Mutating an antibody Fv against a Thiotrichaceae peroxiredoxin

The target was a peroxiredoxin from the bacterial family Thiotrichaceae. Its site combined loops and helices, with a hydrophobic patch beside several charged side chains.

Target sequence: MTTHTSKNDDNPPKKRRWLRWLLEALVILAIIFGVRTWQQRGMLEGEAPDFERTVLSGEVIHLDDYRGKPVLLHFWASWCPMCELEQSSITGIANDWKVITIAFQSGGTEEVQRYMERKGITEWVTVVDEDGSLANQYGIKGVPTSYVLDEEGMIRFREVGLTSGWGLRLRLWMADWLV

Starting Fv: VH: DVQLQESGPSLVKPSQTLSLTCSVTGDSINSGRWSWIRKFPGNRLEYMGYVISSGNTAYNPSLKSRISITRDTSKNQYYLDLNSVTTEDTATYYCANDDIGYWGQGTLVTVSA VL: DIVLTQSPATLSVTPGNSVSLSCRASQSVGLFLHWYQQKSHESPRLLIKYATTLESGIPSRFRGRGRGTRFRLSINSVETEDFGMYFCQQISEDTSTFGGGTKLEIK

In silico complex, binder last:
Amino acid sequence: MTTHTSKNDDNPPKKRRWLRWLLEALVILAIIFGVRTWQQRGMLEGEAPDFERTVLSGEVIHLDDYRGKPVLLHFWASWCPMCELEQSSITGIANDWKVITIAFQSGGTEEVQRYMERKGITEWVTVVDEDGSLANQYGIKGVPTSYVLDEEGMIRFREVGLTSGWGLRLRLWMADWLV
Amino acid sequence: DVQLQESGPSLVKPSQTLSLTCSVTGDSINSGRWSWIRKFPGNRLEYMGYVISSGNTAYNPSLKSRISITRDTSKNQYYLDLNSVTTEDTATYYCANDDIGYWGQGTLVTVSA
Amino acid sequence: DIVLTQSPATLSVTPGNSVSLSCRASQSVGLFLHWYQQKSHESPRLLIKYATTLESGIPSRFRGRGRGTRFRLSINSVETEDFGMYFCQQISEDTSTFGGGTKLEIK
Repeated sequence: MTTHTSKNDDNPPKKRRWLRWLLEALVILAIIFGVRTWQQRGMLEGEAPDFERTVLSGEVIHLDDYRGKPVLLHFWASWCPMCELEQSSITGIANDWKVITIAFQSGGTEEVQRYMERKGITEWVTVVDEDGSLANQYGIKGVPTSYVLDEEGMIRFREVGLTSGWGLRLRLWMADWLV
Repeated sequence: DVQLQESGPSLVKPSQTLSLTCSVTGDSINSGRWSWIRKFPGNRLEYMGYVISSGNTAYNPSLKSRISITRDTSKNQYYLDLNSVTTEDTATYYCANDDIGYWGQGTLVTVSA
Repeated sequence: DIVLTQSPATLSVTPGNSVSLSCRASQSVGLFLHWYQQKSHESPRLLIKYATTLESGIPSRFRGRGRGTRFRLSINSVETEDFGMYFCQQISEDTSTFGGGTKLEIK
């Protein structure tokens, strides 16, 4: 007596669907990482070049003096719409972390200060990079661009373009932990 | 307070070059993004292009072969040159600061034989 | 090029009523969209920047909403000074584009 085993899965097993979801997620993550790697090509790696610059407050700073805690280096410009969208996020991060912003090719000290007053970001620690020489030293191709430095001054993360405040905070936290 | 003022001829003959000047007061053009926009009869706006503090420019692809935007930071002015104009270039031309969304009052330029 | 389609082309309204204007982009522009008002014989005036942020000095009856490809400008309780042209502008590319405009006129 032959029995027809017609155990058709009218619904696929949840395990098989769950594995397909996992595979799809992994593919999406791989694409995301691939795109990020492409966007970051040509950016500076390793130890961040030191610089000595007078910030808008009149203080002279050395990047090497910021060792001991993670630092966010944020390159922006007064002509950059994406940079304006990030202003509130960067301001919030600066309350909890060391942040140095670099005003890329946005005029001299007076022009940058006037822009920052107009936008309500005068509390930022800001270096004026009128000719773009500091940005060039860091391999900057466009703005906004951020470098997350660890406590030893090593570049741990490089972000080109608009980046969420939570994403930057996570990177700073990771740089603090991954010593 | 920032003011932008367009100046130049109001009548240009076909095939000639349209040249306009934007005079800026109250802020320096050595910072920000400085643009030209035109409004055709029938209320259609067209973004023509901009110049930034480095002197770099970007142009609307439809105008790329005929347009030039330049600046003179010592006079705090920037300029539009549009070559080989036709009657279809008749419009009100505005200069604007993209950073603060402030526009000049506009100047009507008519292209007519 | 990113094409912005504004609708309706003309909107007639009695003062005191509320209206909503639409702007649709042919591809995503994220939050990079501005709204302008232009009255007769005046230059355009920035109302809303980055889709939702009210420009300083603009009455709170104006509100922007949307992200990506679909955007709306709402005006609560239209006043007589609100009549005129309204334009959306995308700023997500190096050179921007404008919508065709919506004329807000008295009914």

All structures and outcomes were computed, with each mutation's effect inferred from a predicted complex rather than measured. Numbering is sequential along each chain. Antibody residues carry the label VH or VL, and unlabelled residues belong to the target.

In the starting model, VL covered Pro81, Met82, Glu84, Leu85 and Leu162. VH met the loop residues Ser78, Trp79 and Gln105 to Gly107, along with a helical face running from Glu111 to Lys119. Each step began from the best design so far, called the parent sequence.

The first step, VL F32L in CDR-L1, was predicted to impair binding. The phenylalanine had rested against Met82, Leu85 and Leu162, while the variant could not be placed reliably. Leucine is also hydrophobic, but may have been too small to cover this patch unaided.

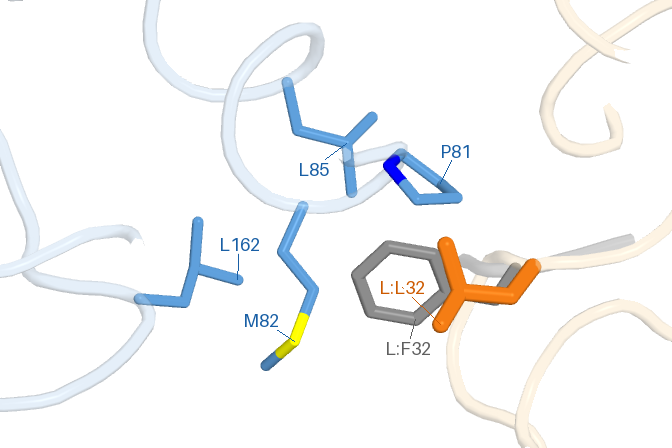
VL F32L is shown with the old side chain in gray, the new one in orange, and target residues Pro81, Met82, Leu85 and Leu162 in blue. In every panel, a dashed line is a polar contact in that particular model; the text goes by what most predictions agree on, which may be fewer bonds.

Step 2 combined VH R33P with VL L31F and F32L, for a large predicted loss. VH Arg33 had lain against Pro81, and VL Leu31 had just grazed Leu85. No dependable pose emerged. Proline may have distorted CDR-H1 on top of the loss of the VL Phe32 ring, though the added mutations were not tested separately.

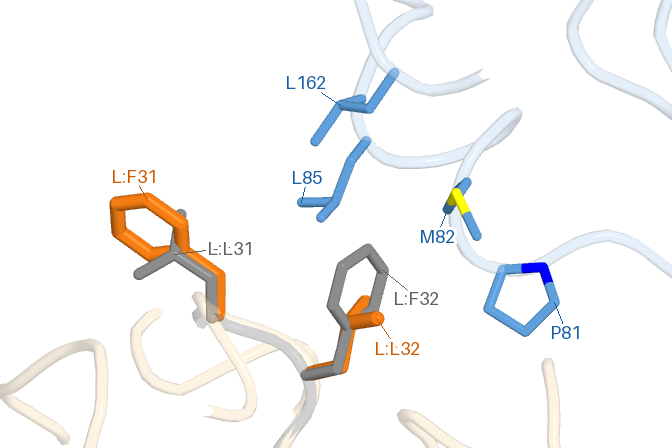
VL L31F and F32L are overlaid on the parent's pose, near Pro81, Met82, Leu85 and Leu162.

In step 3, VH I52V and D99G with VL F32Y gave a predicted loss. VH Ile52 had contacted Trp79, and VH Asp99 had formed salt bridges with Arg118 and Lys119. Glycine cannot make such bridges, valine has less reach, and tyrosine brings a hydroxyl to a hydrophobic patch. With the variant's placement uncertain, any of these could have contributed.

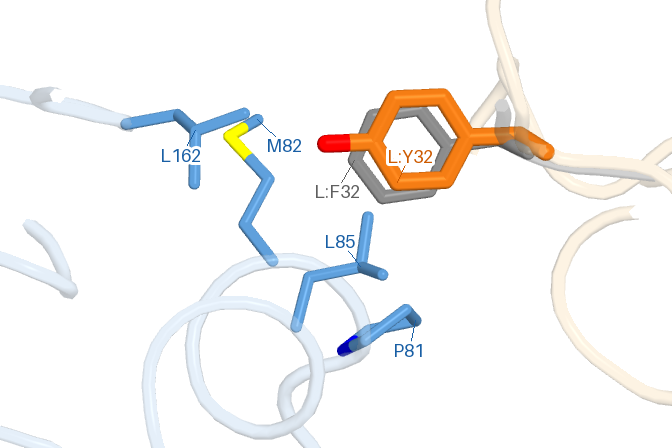
VL F32Y is shown beside Pro81, Met82, Leu85 and Leu162.

Step 4, VH I100W in CDR-H3, was predicted to improve binding. Isoleucine had touched only Arg118, whereas tryptophan lay against both Tyr115 and Arg118. Nearby, VH Tyr102 gained a hydrogen bond to Arg118. VH Asp99 lost its Tyr115 contact and Arg118 salt bridge, but also moved clear of the like-charged Glu84. The broad indole ring probably covered this helical face better, and the mutation entered the parent sequence.

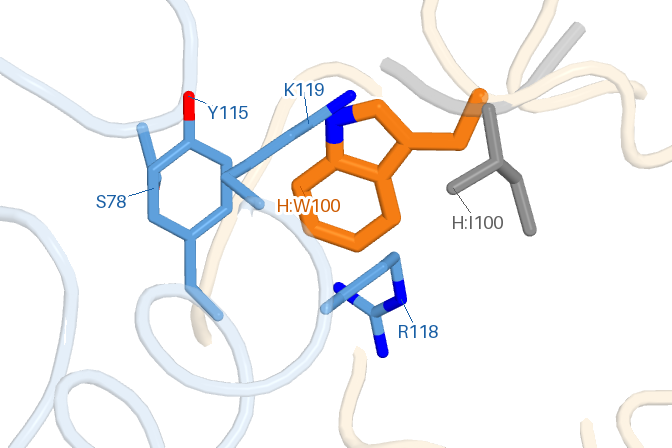
VH I100W is shown with Ser78, Tyr115, Arg118 and Lys119.

Pairing VL G30I with F32L in step 5 produced a predicted gain. Glycine had made no steady contact, but isoleucine reached Leu162. The new leucine kept only Met82 from the phenylalanine's contacts with Pro81, Met82, Leu85 and Leu162. Since F32L alone had been unfavorable in the starting sequence, the two aliphatic side chains plausibly shared work that leucine could not do by itself. Both were carried forward.

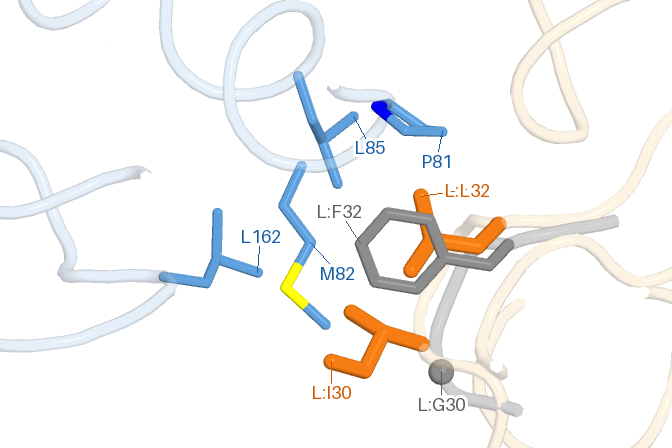
VL G30I and F32L are shown near Pro81, Met82, Leu85 and Leu162.

Step 6 introduced VH D99W and W100M with VL Y50H, and was predicted to impair binding severely. In the parent, VH Asp99 had only brushed Trp79 and Pro81, while VH Trp100 sat against Ser78, Tyr115 and Arg118. VL Tyr50 had covered Pro81, Glu84 and Leu85 and hydrogen-bonded to Glu84. The variant had no trustworthy pose, perhaps because two well-seated rings were replaced while bulk was added elsewhere.

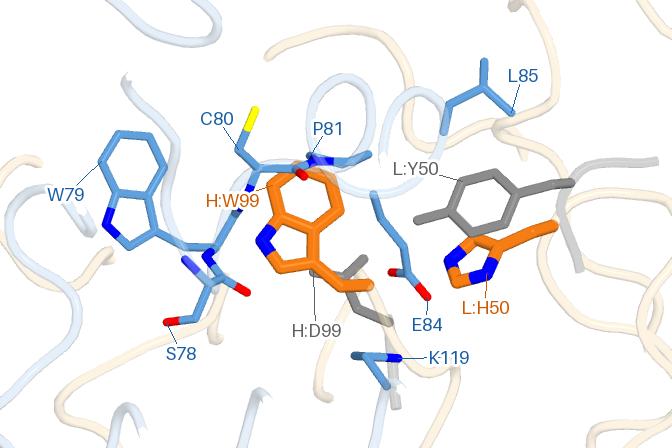
VL Y50H and VH D99W are overlaid on the parent's pose, among residues including Trp79, Pro81, Glu84 and Leu85.

A predicted loss followed VH W100V in step 7. Valine retained the Arg118 contact but gave up Ser78 and Tyr115. VH Asp99 regained salt bridges to Arg118 and Lys119, while again approaching Glu84. Those bridges apparently could not make up for the missing ring.

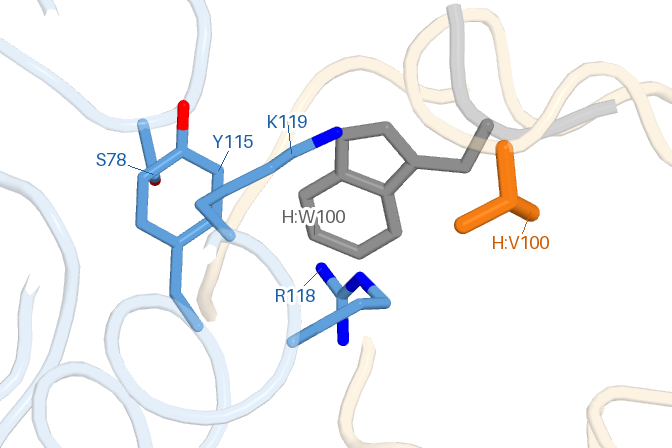
VH W100V is shown with Ser78, Tyr115, Arg118 and Lys119.

Step 8, VH R33K with S53N, brought a large predicted loss. Arginine had leaned on Trp79 and Pro81, which lysine scarcely reached. Asparagine touched Gln105 but lacked serine's hydrogen bond to its backbone. The bond from VH Asn30 to Glu130 and the contact of VH Ser54 with Gln105 also disappeared. Lysine preserves charge but not arginine's flat guanidinium group, which may have mattered, although neither mutation was isolated.

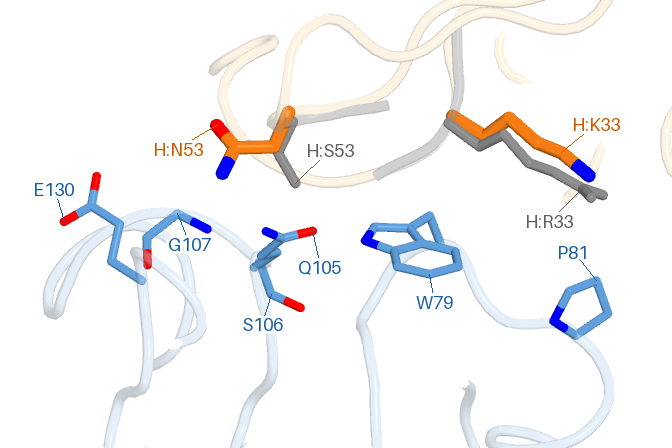
VH R33K and S53N are shown with Trp79, Pro81, Gln105 to Gly107, and Glu130.

In step 9, VH S28F and I52P were predicted to impair binding greatly. The serine had hydrogen-bonded to Glu111, and the isoleucine had met Trp79. No reliable complex was obtained, but phenylalanine cannot supply that bond, and proline could have bent the backbone of CDR-H2.

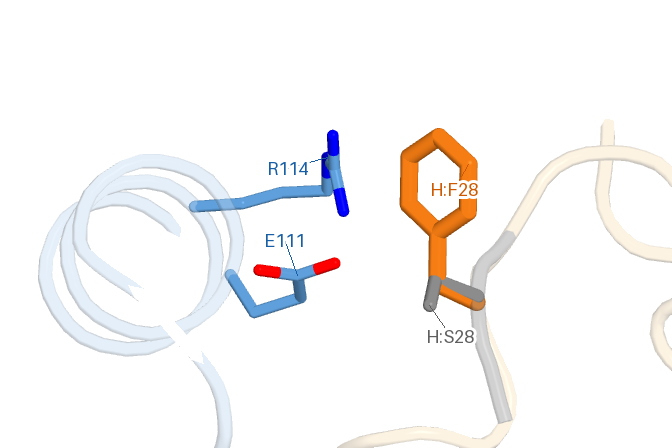
VH S28F is overlaid on the parent's pose, beside Glu111 and Arg114.

For VH I52V with S53A, step 10, the predicted loss was large. Valine shortened the side chain facing Trp79, and alanine removed the hydroxyl that had bonded to the Gln105 backbone. These small changes may have loosened CDR-H2, but the variant's pose was too uncertain to show how.

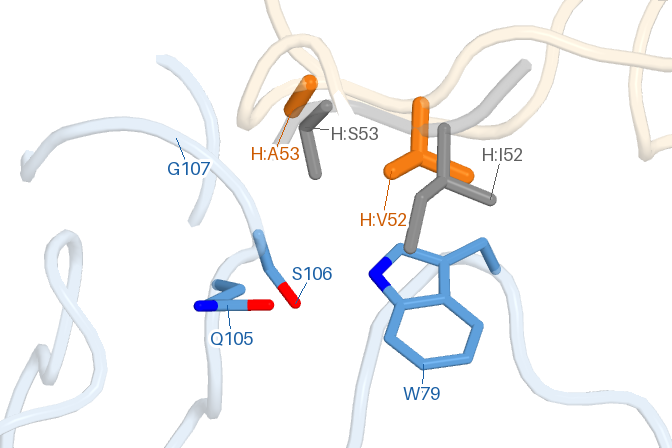
VH I52V and S53A are shown near Trp79, Gln105, Ser106 and Gly107.

Step 11, VH W100E, was predicted to impair binding. Glutamate exchanged tryptophan's packing for salt bridges to Arg118 and Lys119, but also sat near Glu84, and VH Arg33 lost contact with Pro81. As with valine, the result suggested that broad coverage counted for more here than charge pairing.

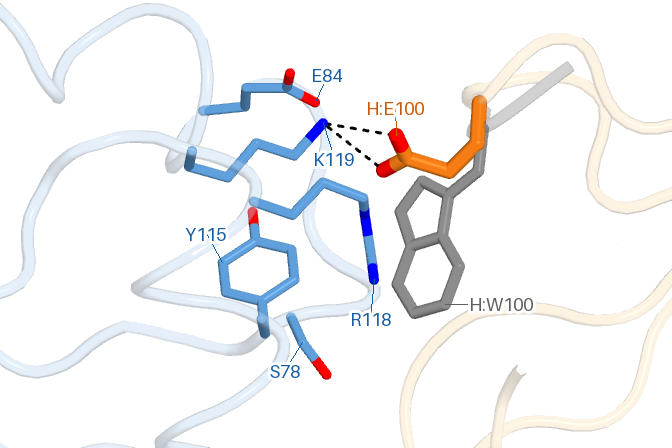
VH W100E is shown with Ser78, Glu84, Tyr115, Arg118 and Lys119.

VH I52R, in step 12, led to a large predicted loss. A long, charged side chain replaced the compact hydrophobic one against Trp79, and the Fv could no longer be positioned with confidence. Together with the valine and proline variants, this suggested a close fit for isoleucine, though only arginine was tested alone.

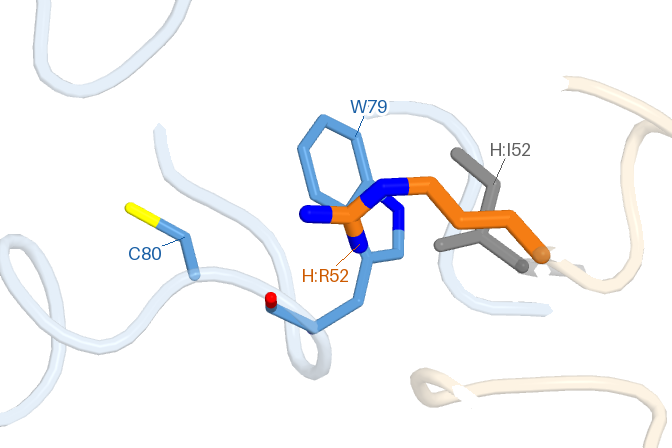
VH I52R is overlaid on the parent's pose, next to Trp79 and Cys80.

Step 13, VH S54P in CDR-H2, yielded a predicted gain. Proline kept serine's contact with Gln105 and added one with Trp79. Meanwhile, VH Arg33 lost its Pro81 contact and VH Ser53 its hydrogen bond to the Gln105 backbone. Extra packing, or a loop stiffened in a suitable shape, may have outweighed those losses. The proline joined the parent sequence.

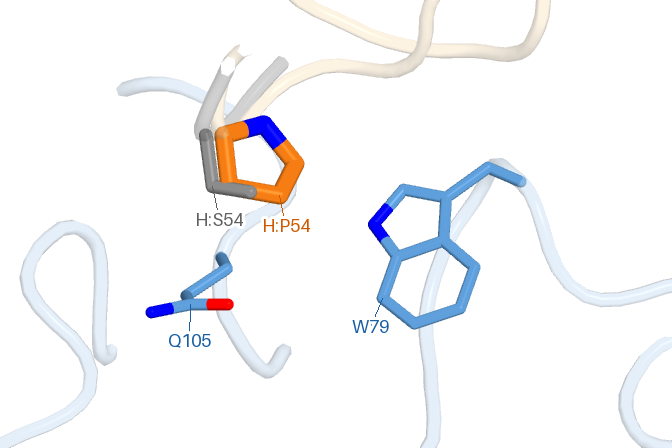
VH S54P is shown beside Trp79 and Gln105.

In step 14, VH S53G and N56Q with VL I91L were predicted to improve binding. Glycine gave up serine's contact with Ser106, while glutamine hydrogen-bonded to Gln105 where the shorter asparagine had made no steady contact. In CDR-L3, leucine touched Pro81 as isoleucine had.

The surroundings shifted too. VH Asn30 gained a hydrogen bond to Glu111, VH Trp100 gained one to the Ser78 backbone, and VH Asp99 settled against Pro81. VH Pro54 left Trp79, and VH Tyr102 lost its bond to Arg118. The gain could not be assigned to one mutation, and all three were kept.

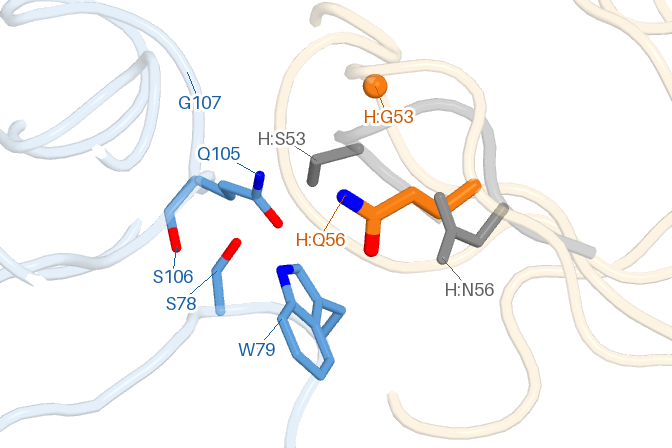
VH S53G and N56Q are shown with Ser78, Trp79 and Gln105 to Gly107.

Step 15 paired VL I30S with Y50W and gave a predicted loss. Serine hardly reached Leu162, where isoleucine had packed. Tryptophan still covered Pro81, Glu84 and Leu85, but lacked tyrosine's hydrogen bond to Glu84. Either missing interaction could have been responsible.

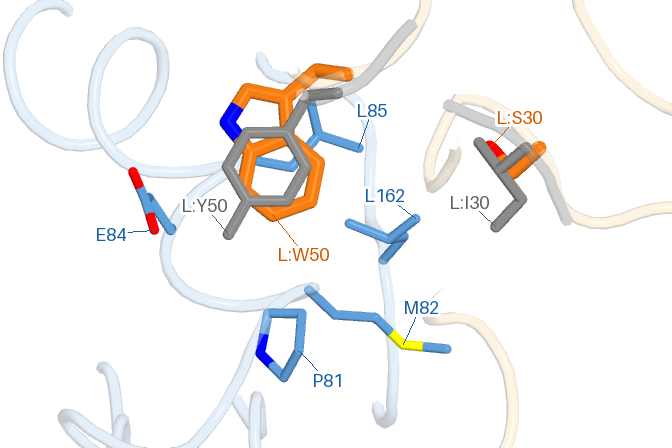
VL I30S and Y50W are shown with Pro81, Met82, Glu84, Leu85 and Leu162.

VH D99T with W100V, step 16, was predicted to impair binding. Threonine removed the negative charge near Glu84 but only skimmed Pro81. Valine held none of tryptophan's contacts with Ser78, Tyr115 and Arg118. Given step 7, losing the ring was the likelier cause.

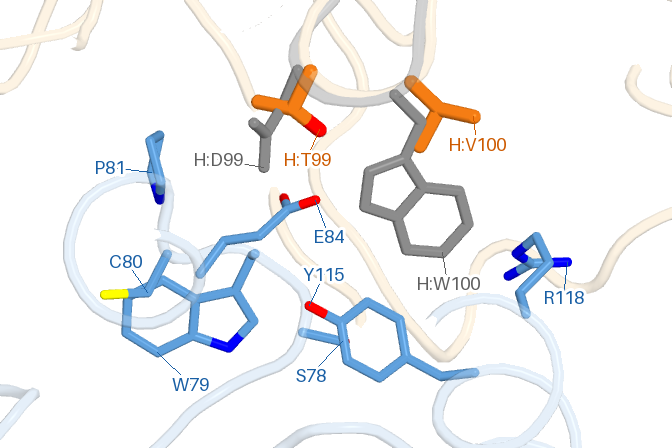
VH D99T and W100V are shown among residues including Ser78, Pro81, Glu84, Tyr115 and Arg118.

The best design was the one from step 14, carrying VH S53G, S54P, N56Q and I100W with VL G30I, F32L and I91L. It showed a large predicted gain over the start, and its interface was modelled with confidence.

Final Fv: VH: DVQLQESGPSLVKPSQTLSLTCSVTGDSINSGRWSWIRKFPGNRLEYMGYVIGPGQTAYNPSLKSRISITRDTSKNQYYLDLNSVTTEDTATYYCANDDWGYWGQGTLVTVSA VL: DIVLTQSPATLSVTPGNSVSLSCRASQSVILLLHWYQQKSHESPRLLIKYATTLESGIPSRFRGRGRGTRFRLSINSVETEDFGMYFCQQLSEDTSTFGGGTKLEIK

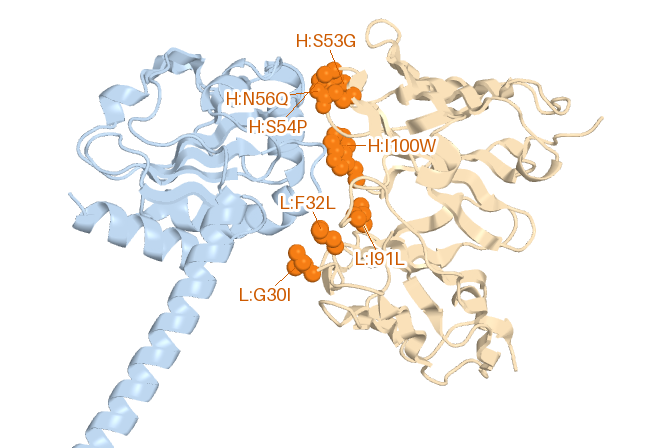
The final complex is shown with the target in pale blue, the Fv in pale orange, and side chains that differ from the start as orange spheres.

The predictions favored a large aromatic side chain at VH 100, where tryptophan spanned Ser78, Tyr115 and Arg118. Around Trp79 and Pro81, they favored keeping VH Ile52 and probably VH Arg33. The hydrophobic patch suited the aliphatic pair VL Ile30 and VL Leu32, with VL Tyr50 offering both a ring for packing and a hydroxyl for Glu84. Near Gln105, VH Pro54 was favored, as was VH Gln56 within its group of mutations.

Polar contacts from CDR-H1 completed the modelled interface, though their individual worth was untested. VH Asp27 paired with Arg114 and Arg118, VH Ser28 and VH Asn30 bonded to Glu111, and VH Ser31 bonded to Ser78. The predictions argued against smaller or acidic residues at VH 100, arginine at VH 52, and shrinking VL Phe32 without a hydrophobic neighbor to cover Leu162. They also disfavored trading broad packing for salt bridges to Arg118 and Lys119, where an acidic side chain risked repulsion from Glu84.